The target is the ribosomal processing cysteine protease Prp from Thermotogales, or possibly one domain of it.

Target sequence: MITCKFFKENGFFEKFLITGHSMYAQKGKDIVCAAVSVVAQHTARYLLKNGASVKIKDGYLDVKNISHDNISQIFVNELIDTLKDLEEQYPKYLKLEVSNDEN

Starting nanobody, numbered sequentially along the chain: EVQLVESGGGLVQPGGSLRLSCVGSGRTLFGFRSGWYRQAPGQEPEFLARIYFIGFTEYADSVKGRFTISRDLAKSTVYLQMDYLKPEDTAVYYCNAGLLFSSSGAWGQGTQVTVSS

This is the structural model for those sequences.
Amino acid sequence: MITCKFFKENGFFEKFLITGHSMYAQKGKDIVCAAVSVVAQHTARYLLKNGASVKIKDGYLDVKNISHDNISQIFVNELIDTLKDLEEQYPKYLKLEVSNDEN
Amino acid sequence: EVQLVESGGGLVQPGGSLRLSCVGSGRTLFGFRSGWYRQAPGQEPEFLARIYFIGFTEYADSVKGRFTISRDLAKSTVYLQMDYLKPEDTAVYYCNAGLLFSSSGAWGQGTQVTVSS
């Protein structure tokens, strides 16, 4: 299962963490893994260029210090919307959480 | 579904250099993380280097500064440039590629690198 956690503080997304592995082992059909892997890194690349910290390892993507500018926040919201669509179609393989429980 | 073929191994003198290539066939390596591992006889496999889709690289401490991973997506190829080779670098070198959040990936058959003193 891939777990996607987004953290919003004072109206702005500050960080997100995506971890895990898709066990969608059908031949040539790891569409959940492919979609999450590419779309999350697409957003992380932009955010890195605009001041965010990005840490990447196998099965792990951590983005912190996301800029509060409009474009950075739009990228995060579009990522969340895309992941919500994937979660709705593949609830056994993807879990999305958005929270304000971090300072 | 991606098939990986390593090449560029061989016999080299200590202090020498080799460049390994790993060609993906059947499909592009777009979106994949790719990496190199090695295994000497009687040893556990050792991670060496990895390159992620967005260009981040990762190196094992044992090879940092001597080995460089790179790629050419148009040719579906990942490279390992190995400089200042030592006898302890003697091993079979394997290429691996897969998606960032996949537990599964493709492995090559391996290419022998021998550093003789």

All structures here are predicted, and the verdicts on binding are computed from them rather than measured.

## Trial 1: Position 54

Ile54Leu is predicted to lose affinity. The binder's Ile54, in CDR2, rests against the target's helical residues Gln41 and Arg45. Leucine only moves a branch along the side chain, yet the variant finds no reliable pose, so shape may matter here.

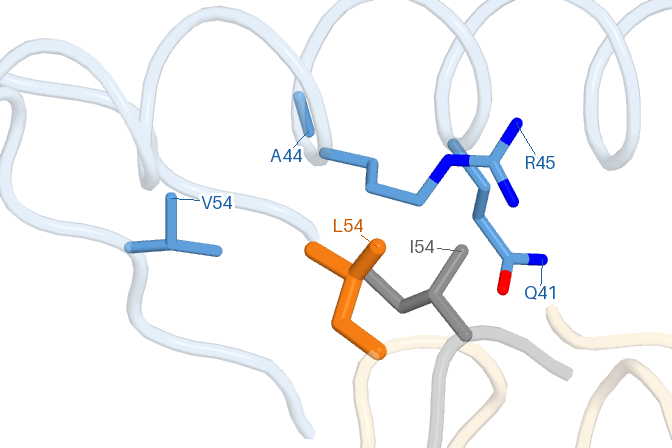
Ile54Leu near target Gln41 and Arg45, with the old side chain gray, the new one orange and target residues blue. Here and below, any dashes link polar atoms that lie close in one sampled model; a bond that most other predictions lack is treated as absent in the text.

## Trial 2: Position 53

Phe53Tyr is predicted to bind better than the parent, the best design so far. Either ring in CDR2 lies against the target's Gln41, and the binder's Phe30 now reaches target Val38. The added hydroxyl may suit these partly polar surroundings, though it shows no hydrogen bond. Tyr53 carries forward.

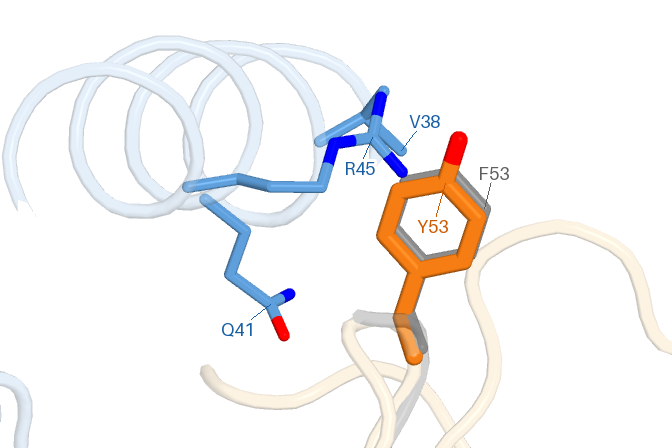
Phe53Tyr with target Val38, Gln41 and Arg45.

## Trial 3: Positions 101 and 103

The predicted outcome of Phe101Ser/Ser103Asn is a large loss. In CDR3, Phe101 nestles among the target's Ile2, Ile18, Thr19, Val36, Ser37, Gly59 and Tyr60, while Ser103 touches target His21 and hydrogen-bonds to Ser22. The variant has no convincing pose. Emptying that largely hydrophobic pocket is a plausible cause, but the two mutations are not separated.

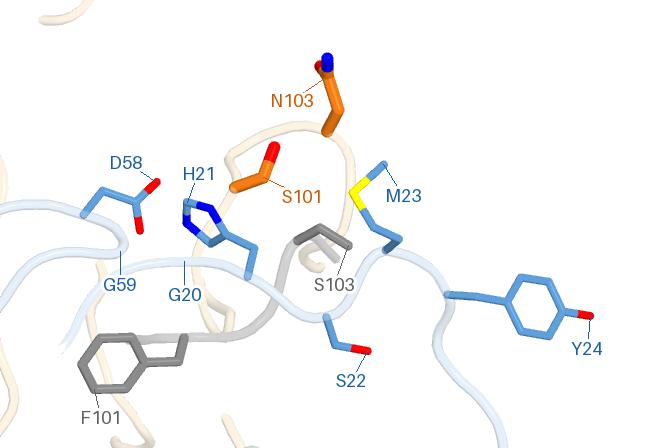
Phe101Ser/Ser103Asn overlaid on the parent's pose, near target His21, Ser22 and Gly59.

## Trial 4: Position 102

Ser102Arg is expected to lose affinity. Serine at this CDR3 position touches the target's Cys33. Arginine keeps that contact and adds a salt bridge to target Asp30, but the charge pair may not repay the cost of fitting in a long, flexible side chain.

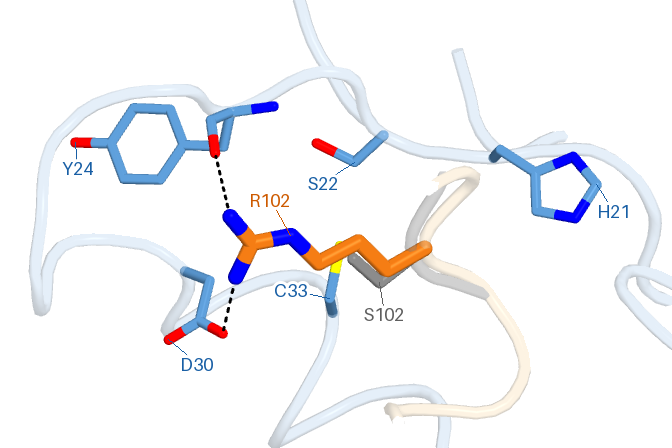
Ser102Arg with target Asp30 and Cys33.

## Trial 5: Positions 54 and 104

Predicted binding for Ile54Ser/Ser104Gly is far worse than the parent's, and the pose becomes uncertain. Serine lacks the hydrophobic bulk that Ile54 sets against target Gln41 and Arg45. Ser104 has no stable target contact, but glycine could loosen CDR3, so either mutation may contribute.

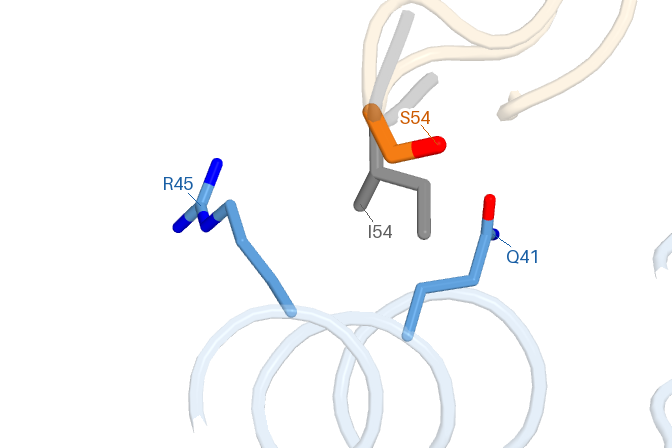
The Ile54Ser mutation overlaid on the parent's pose, beside target Gln41 and Arg45.

## Trial 6: Positions 102 and 103

Ser102Tyr/Ser103Val comes out as a predicted loss. Tyr102 extends from the target's Cys33 to Ala25 and Asp30. Val103 keeps target His21 and adds Met23, but serine's hydrogen bonds to the Ser22 backbone disappear. Bulkier residues may shift this stretch of CDR3, although neither can be singled out.

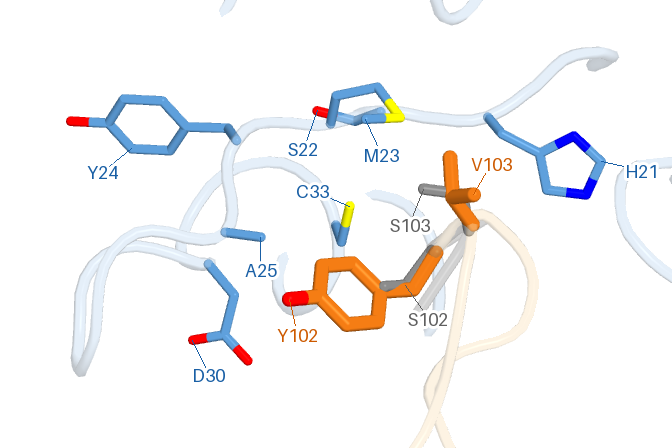
Ser102Tyr/Ser103Val with target Ser22, Met23, Ala25, Asp30 and Cys33.

## Trial 7: Positions 99 and 103

Leu99Ile/Ser103Asp is predicted to lose much of its affinity. Leu99, in CDR3, covers Cys33, Ala34 and Ser37 on the target's helix, whereas isoleucine misses Ser37. Asp103 touches target Ser22 without hydrogen-bonding to it and leaves His21.

The binder's Leu100 and Phe101 also lose their backbone hydrogen bonds to target Ser37, and Phe30 leaves Val38. Although Ile54 picks up target Ile56, the pair seems to unseat CDR3.

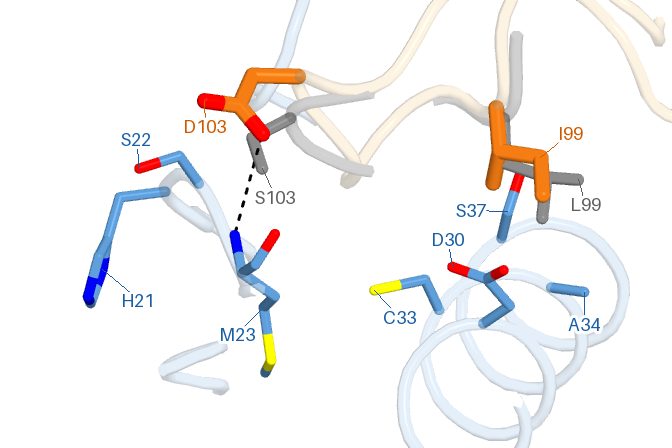
Leu99Ile/Ser103Asp with target Ser22, Cys33, Ala34 and Ser37.

## Trial 8: Position 102

Ser102Leu is expected to bind less well than the parent. Leucine touches the target's Cys33 just as serine does, so the contacts offer no explanation. With arginine also ranking lower, a preference for a small side chain is a reasonable inference.

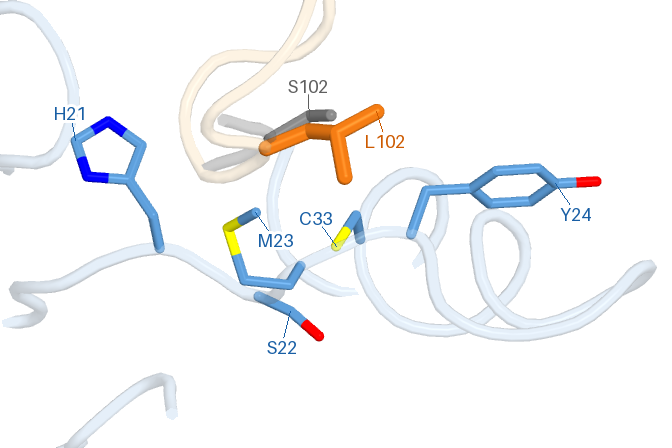
Ser102Leu with target Ser22 and Cys33.

## Trial 9: Position 103

For Ser103Ala, the predicted outcome is essentially no change. Alanine stays against the target's His21 but gives up both hydrogen bonds to Ser22. Those bonds therefore look dispensable, at least with a small replacement, and losing them probably does not by itself explain the earlier double mutants. The parent keeps Ser103.

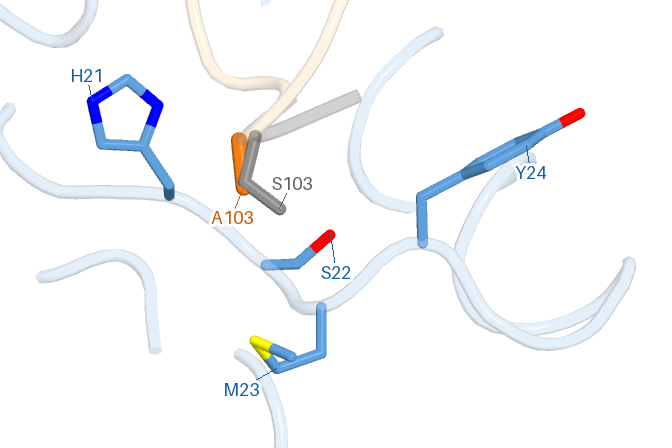
Ser103Ala with target His21 and Ser22.

## Trial 10: Positions 99 and 104

Leu99Phe/Ser104Asp is predicted to gain affinity. Phe99 covers the same target residues as leucine, Cys33, Ala34 and Ser37, perhaps more fully with its broad ring. Asp104 touches target Met23, where serine had no lasting contact. Either could be responsible, and both pass into the new parent.

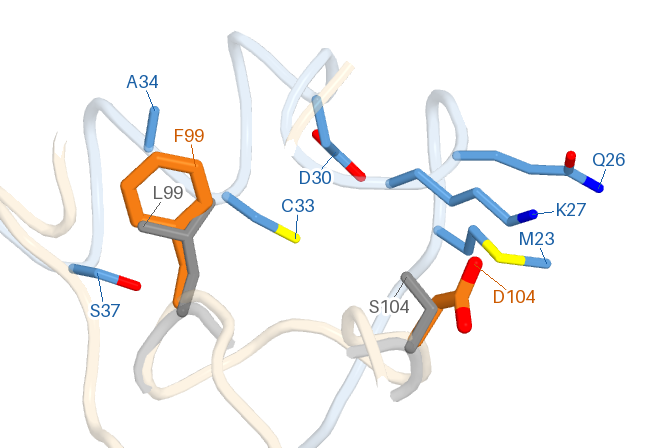
Leu99Phe/Ser104Asp with target Met23, Cys33, Ala34 and Ser37.

## Trial 11: Position 54

On the updated parent, Ile54Leu is expected to bind more weakly. This time the pose holds: leucine keeps target Gln41 and Arg45 and adds Ile56, while the binder's Tyr53 hydrogen-bonds to Arg45. These additions do not account for a loss, but the same result in two backgrounds suggests that isoleucine's shape suits CDR2 better.

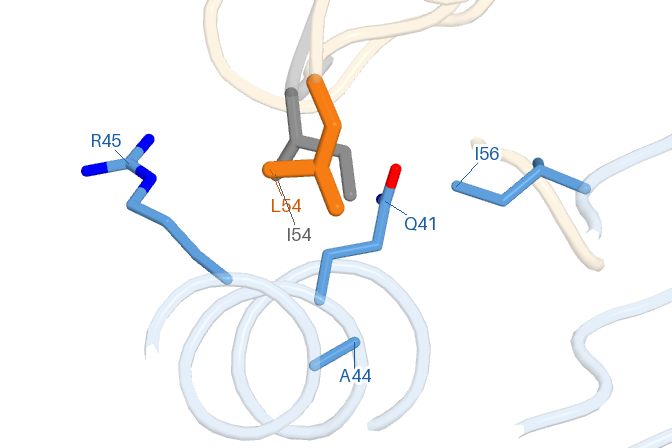
Ile54Leu with target Gln41, Arg45 and Ile56.

## Trial 12: Position 101

The computed outcome of Phe101Lys is a steep loss, with no dependable pose. This single mutation isolates the importance of Phe101. Lysine would replace a flat ring with a flexible, charged chain among the target's Ile2, Ile18 and Val36, where burying a charge is probably costly.

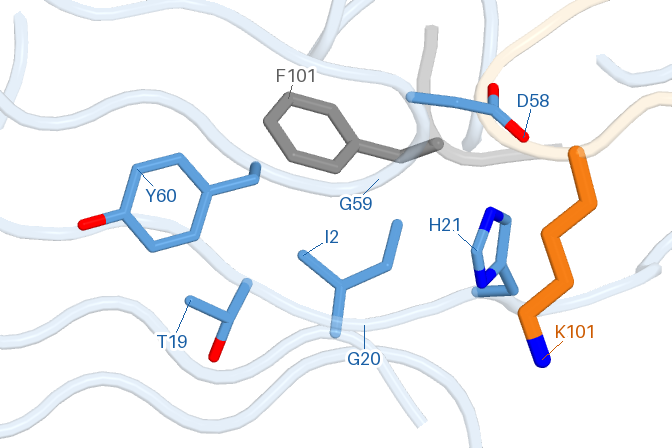
Phe101Lys overlaid on the parent's pose, near target Ile2, Thr19 and Tyr60.

## Trial 13: Positions 52 and 99

Tyr52Leu/Phe99Leu is predicted to lose affinity sharply, and its pose is unresolved. Tyr52, in CDR2, lies on the target's strand at Ile56 and Lys57 and hydrogen-bonds to the Asp58 backbone, which a leucine side chain cannot do. Leu99 sat against the target's helix in earlier parents, so suspicion falls on position 52, though it is not tested alone.

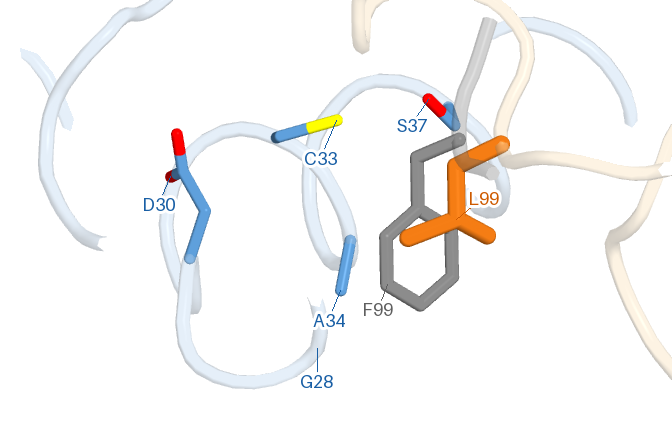
The Phe99Leu mutation with target Cys33, Ala34 and Ser37.

## Trial 14: Positions 52 and 102

Modelled binding for Tyr52Thr/Ser102Phe falls far below the parent's. The shorter Thr52 keeps target Ile56 but loses Lys57 and the hydrogen bond to Asp58. Phe102 adds target Asp30 to its Cys33 contact. Elsewhere, the binder's Arg33 stops packing against Asp58, and Ser103 loses its backbone pairing with target Ser22. Both mutations may share the blame.

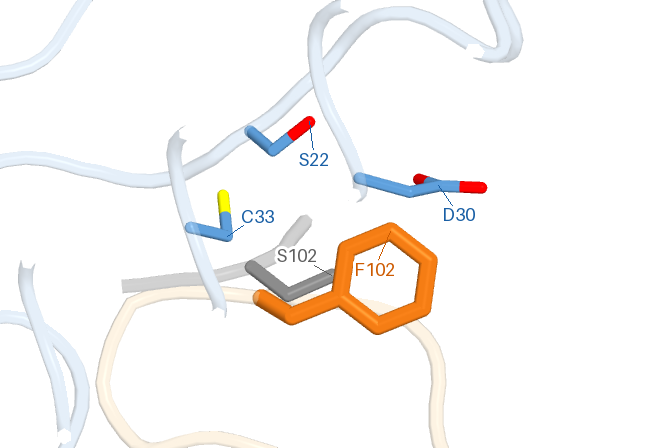
The Ser102Phe mutation with target Ser22, Asp30 and Cys33.

## Trial 15: Position 34

The predicted outcome of Ser34Val is an improvement. Neither residue at this CDR1 position makes a persistent contact with the target, so the interface does not explain it. Valine might firm up the nanobody's own packing next to its Arg33. Val34 joins the parent.

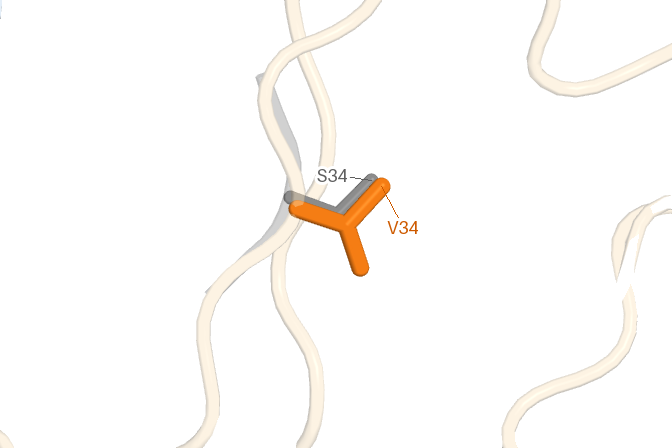
Ser34Val, with no target residue close enough to be drawn.

## Trial 16: Position 101

Phe101Arg is expected to lose a great deal of affinity, and no trustworthy pose emerges. Like lysine, arginine offers a positive charge to the pocket that phenylalanine fills between the target's strands and helix. Losing the fit could also cost this residue's backbone hydrogen bonds to target Ser22 and Ser37.

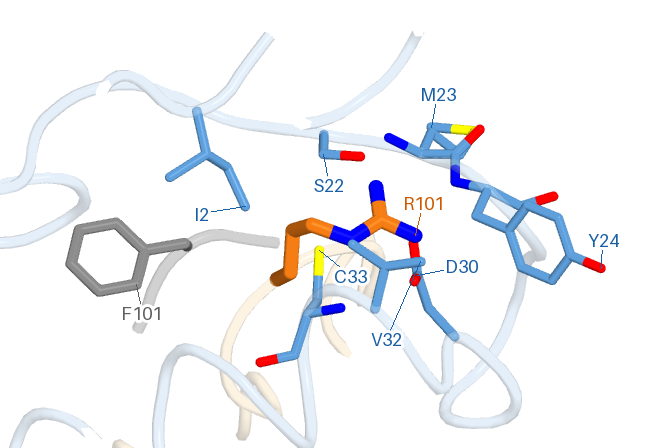
Phe101Arg overlaid on the parent's pose, near target Ile2, Ser22 and Cys33.

## What the target wants

The best design comes from trial 15 and carries Ser34Val/Phe53Tyr/Leu99Phe/Ser104Asp. It has a confidently modelled interface and is predicted to bind far better than the starting nanobody.

Final sequence: EVQLVESGGGLVQPGGSLRLSCVGSGRTLFGFRVGWYRQAPGQEPEFLARIYYIGFTEYADSVKGRFTISRDLAKSTVYLQMDYLKPEDTAVYYCNAGFLFSSDGAWGQGTQVTVSS

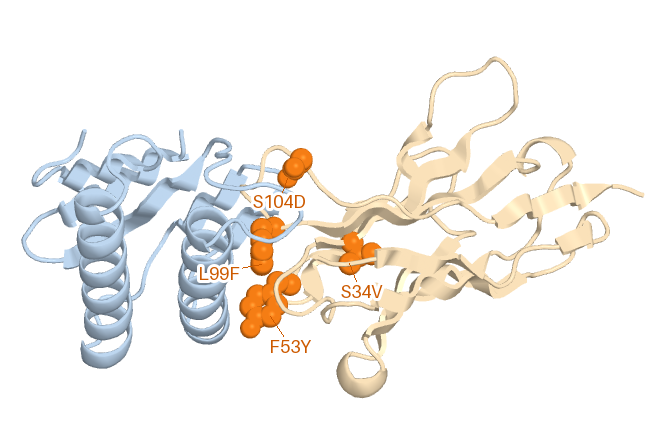
The final complex, with the target pale blue, the binder pale orange and side chains that differ from the start as orange spheres.

The predictions favor a CDR3 anchored by Phe101 in the pocket around target Ile2, Ile18, Val36 and Tyr60, with the backbone of binder residues 100 and 101 hydrogen-bonded to target Ser22, Ser37 and Gly59. Beside it, they favor small residues: serine at 102, and serine or alanine at 103. Phe99 on the target's helix and Asp104 by its Met23 are favored as a pair.

In CDR2, the preferred residues are Tyr52 along the target's strand, Tyr53 by its Val38 and Gln41, and Ile54 against its Gln41 and Arg45. In CDR1, valine is preferred at 34. The binder's Arg33 forms a salt bridge with target Asp58, and its Phe56 covers target Leu48, Val54 and Ile56, though neither was varied.

The predictions argue against a positive charge at 101, bulk at 102, leucine at 54 and, less certainly, replacing Tyr52. Extra contacts alone are a poor guide, since several variants add them and are still predicted to bind worse.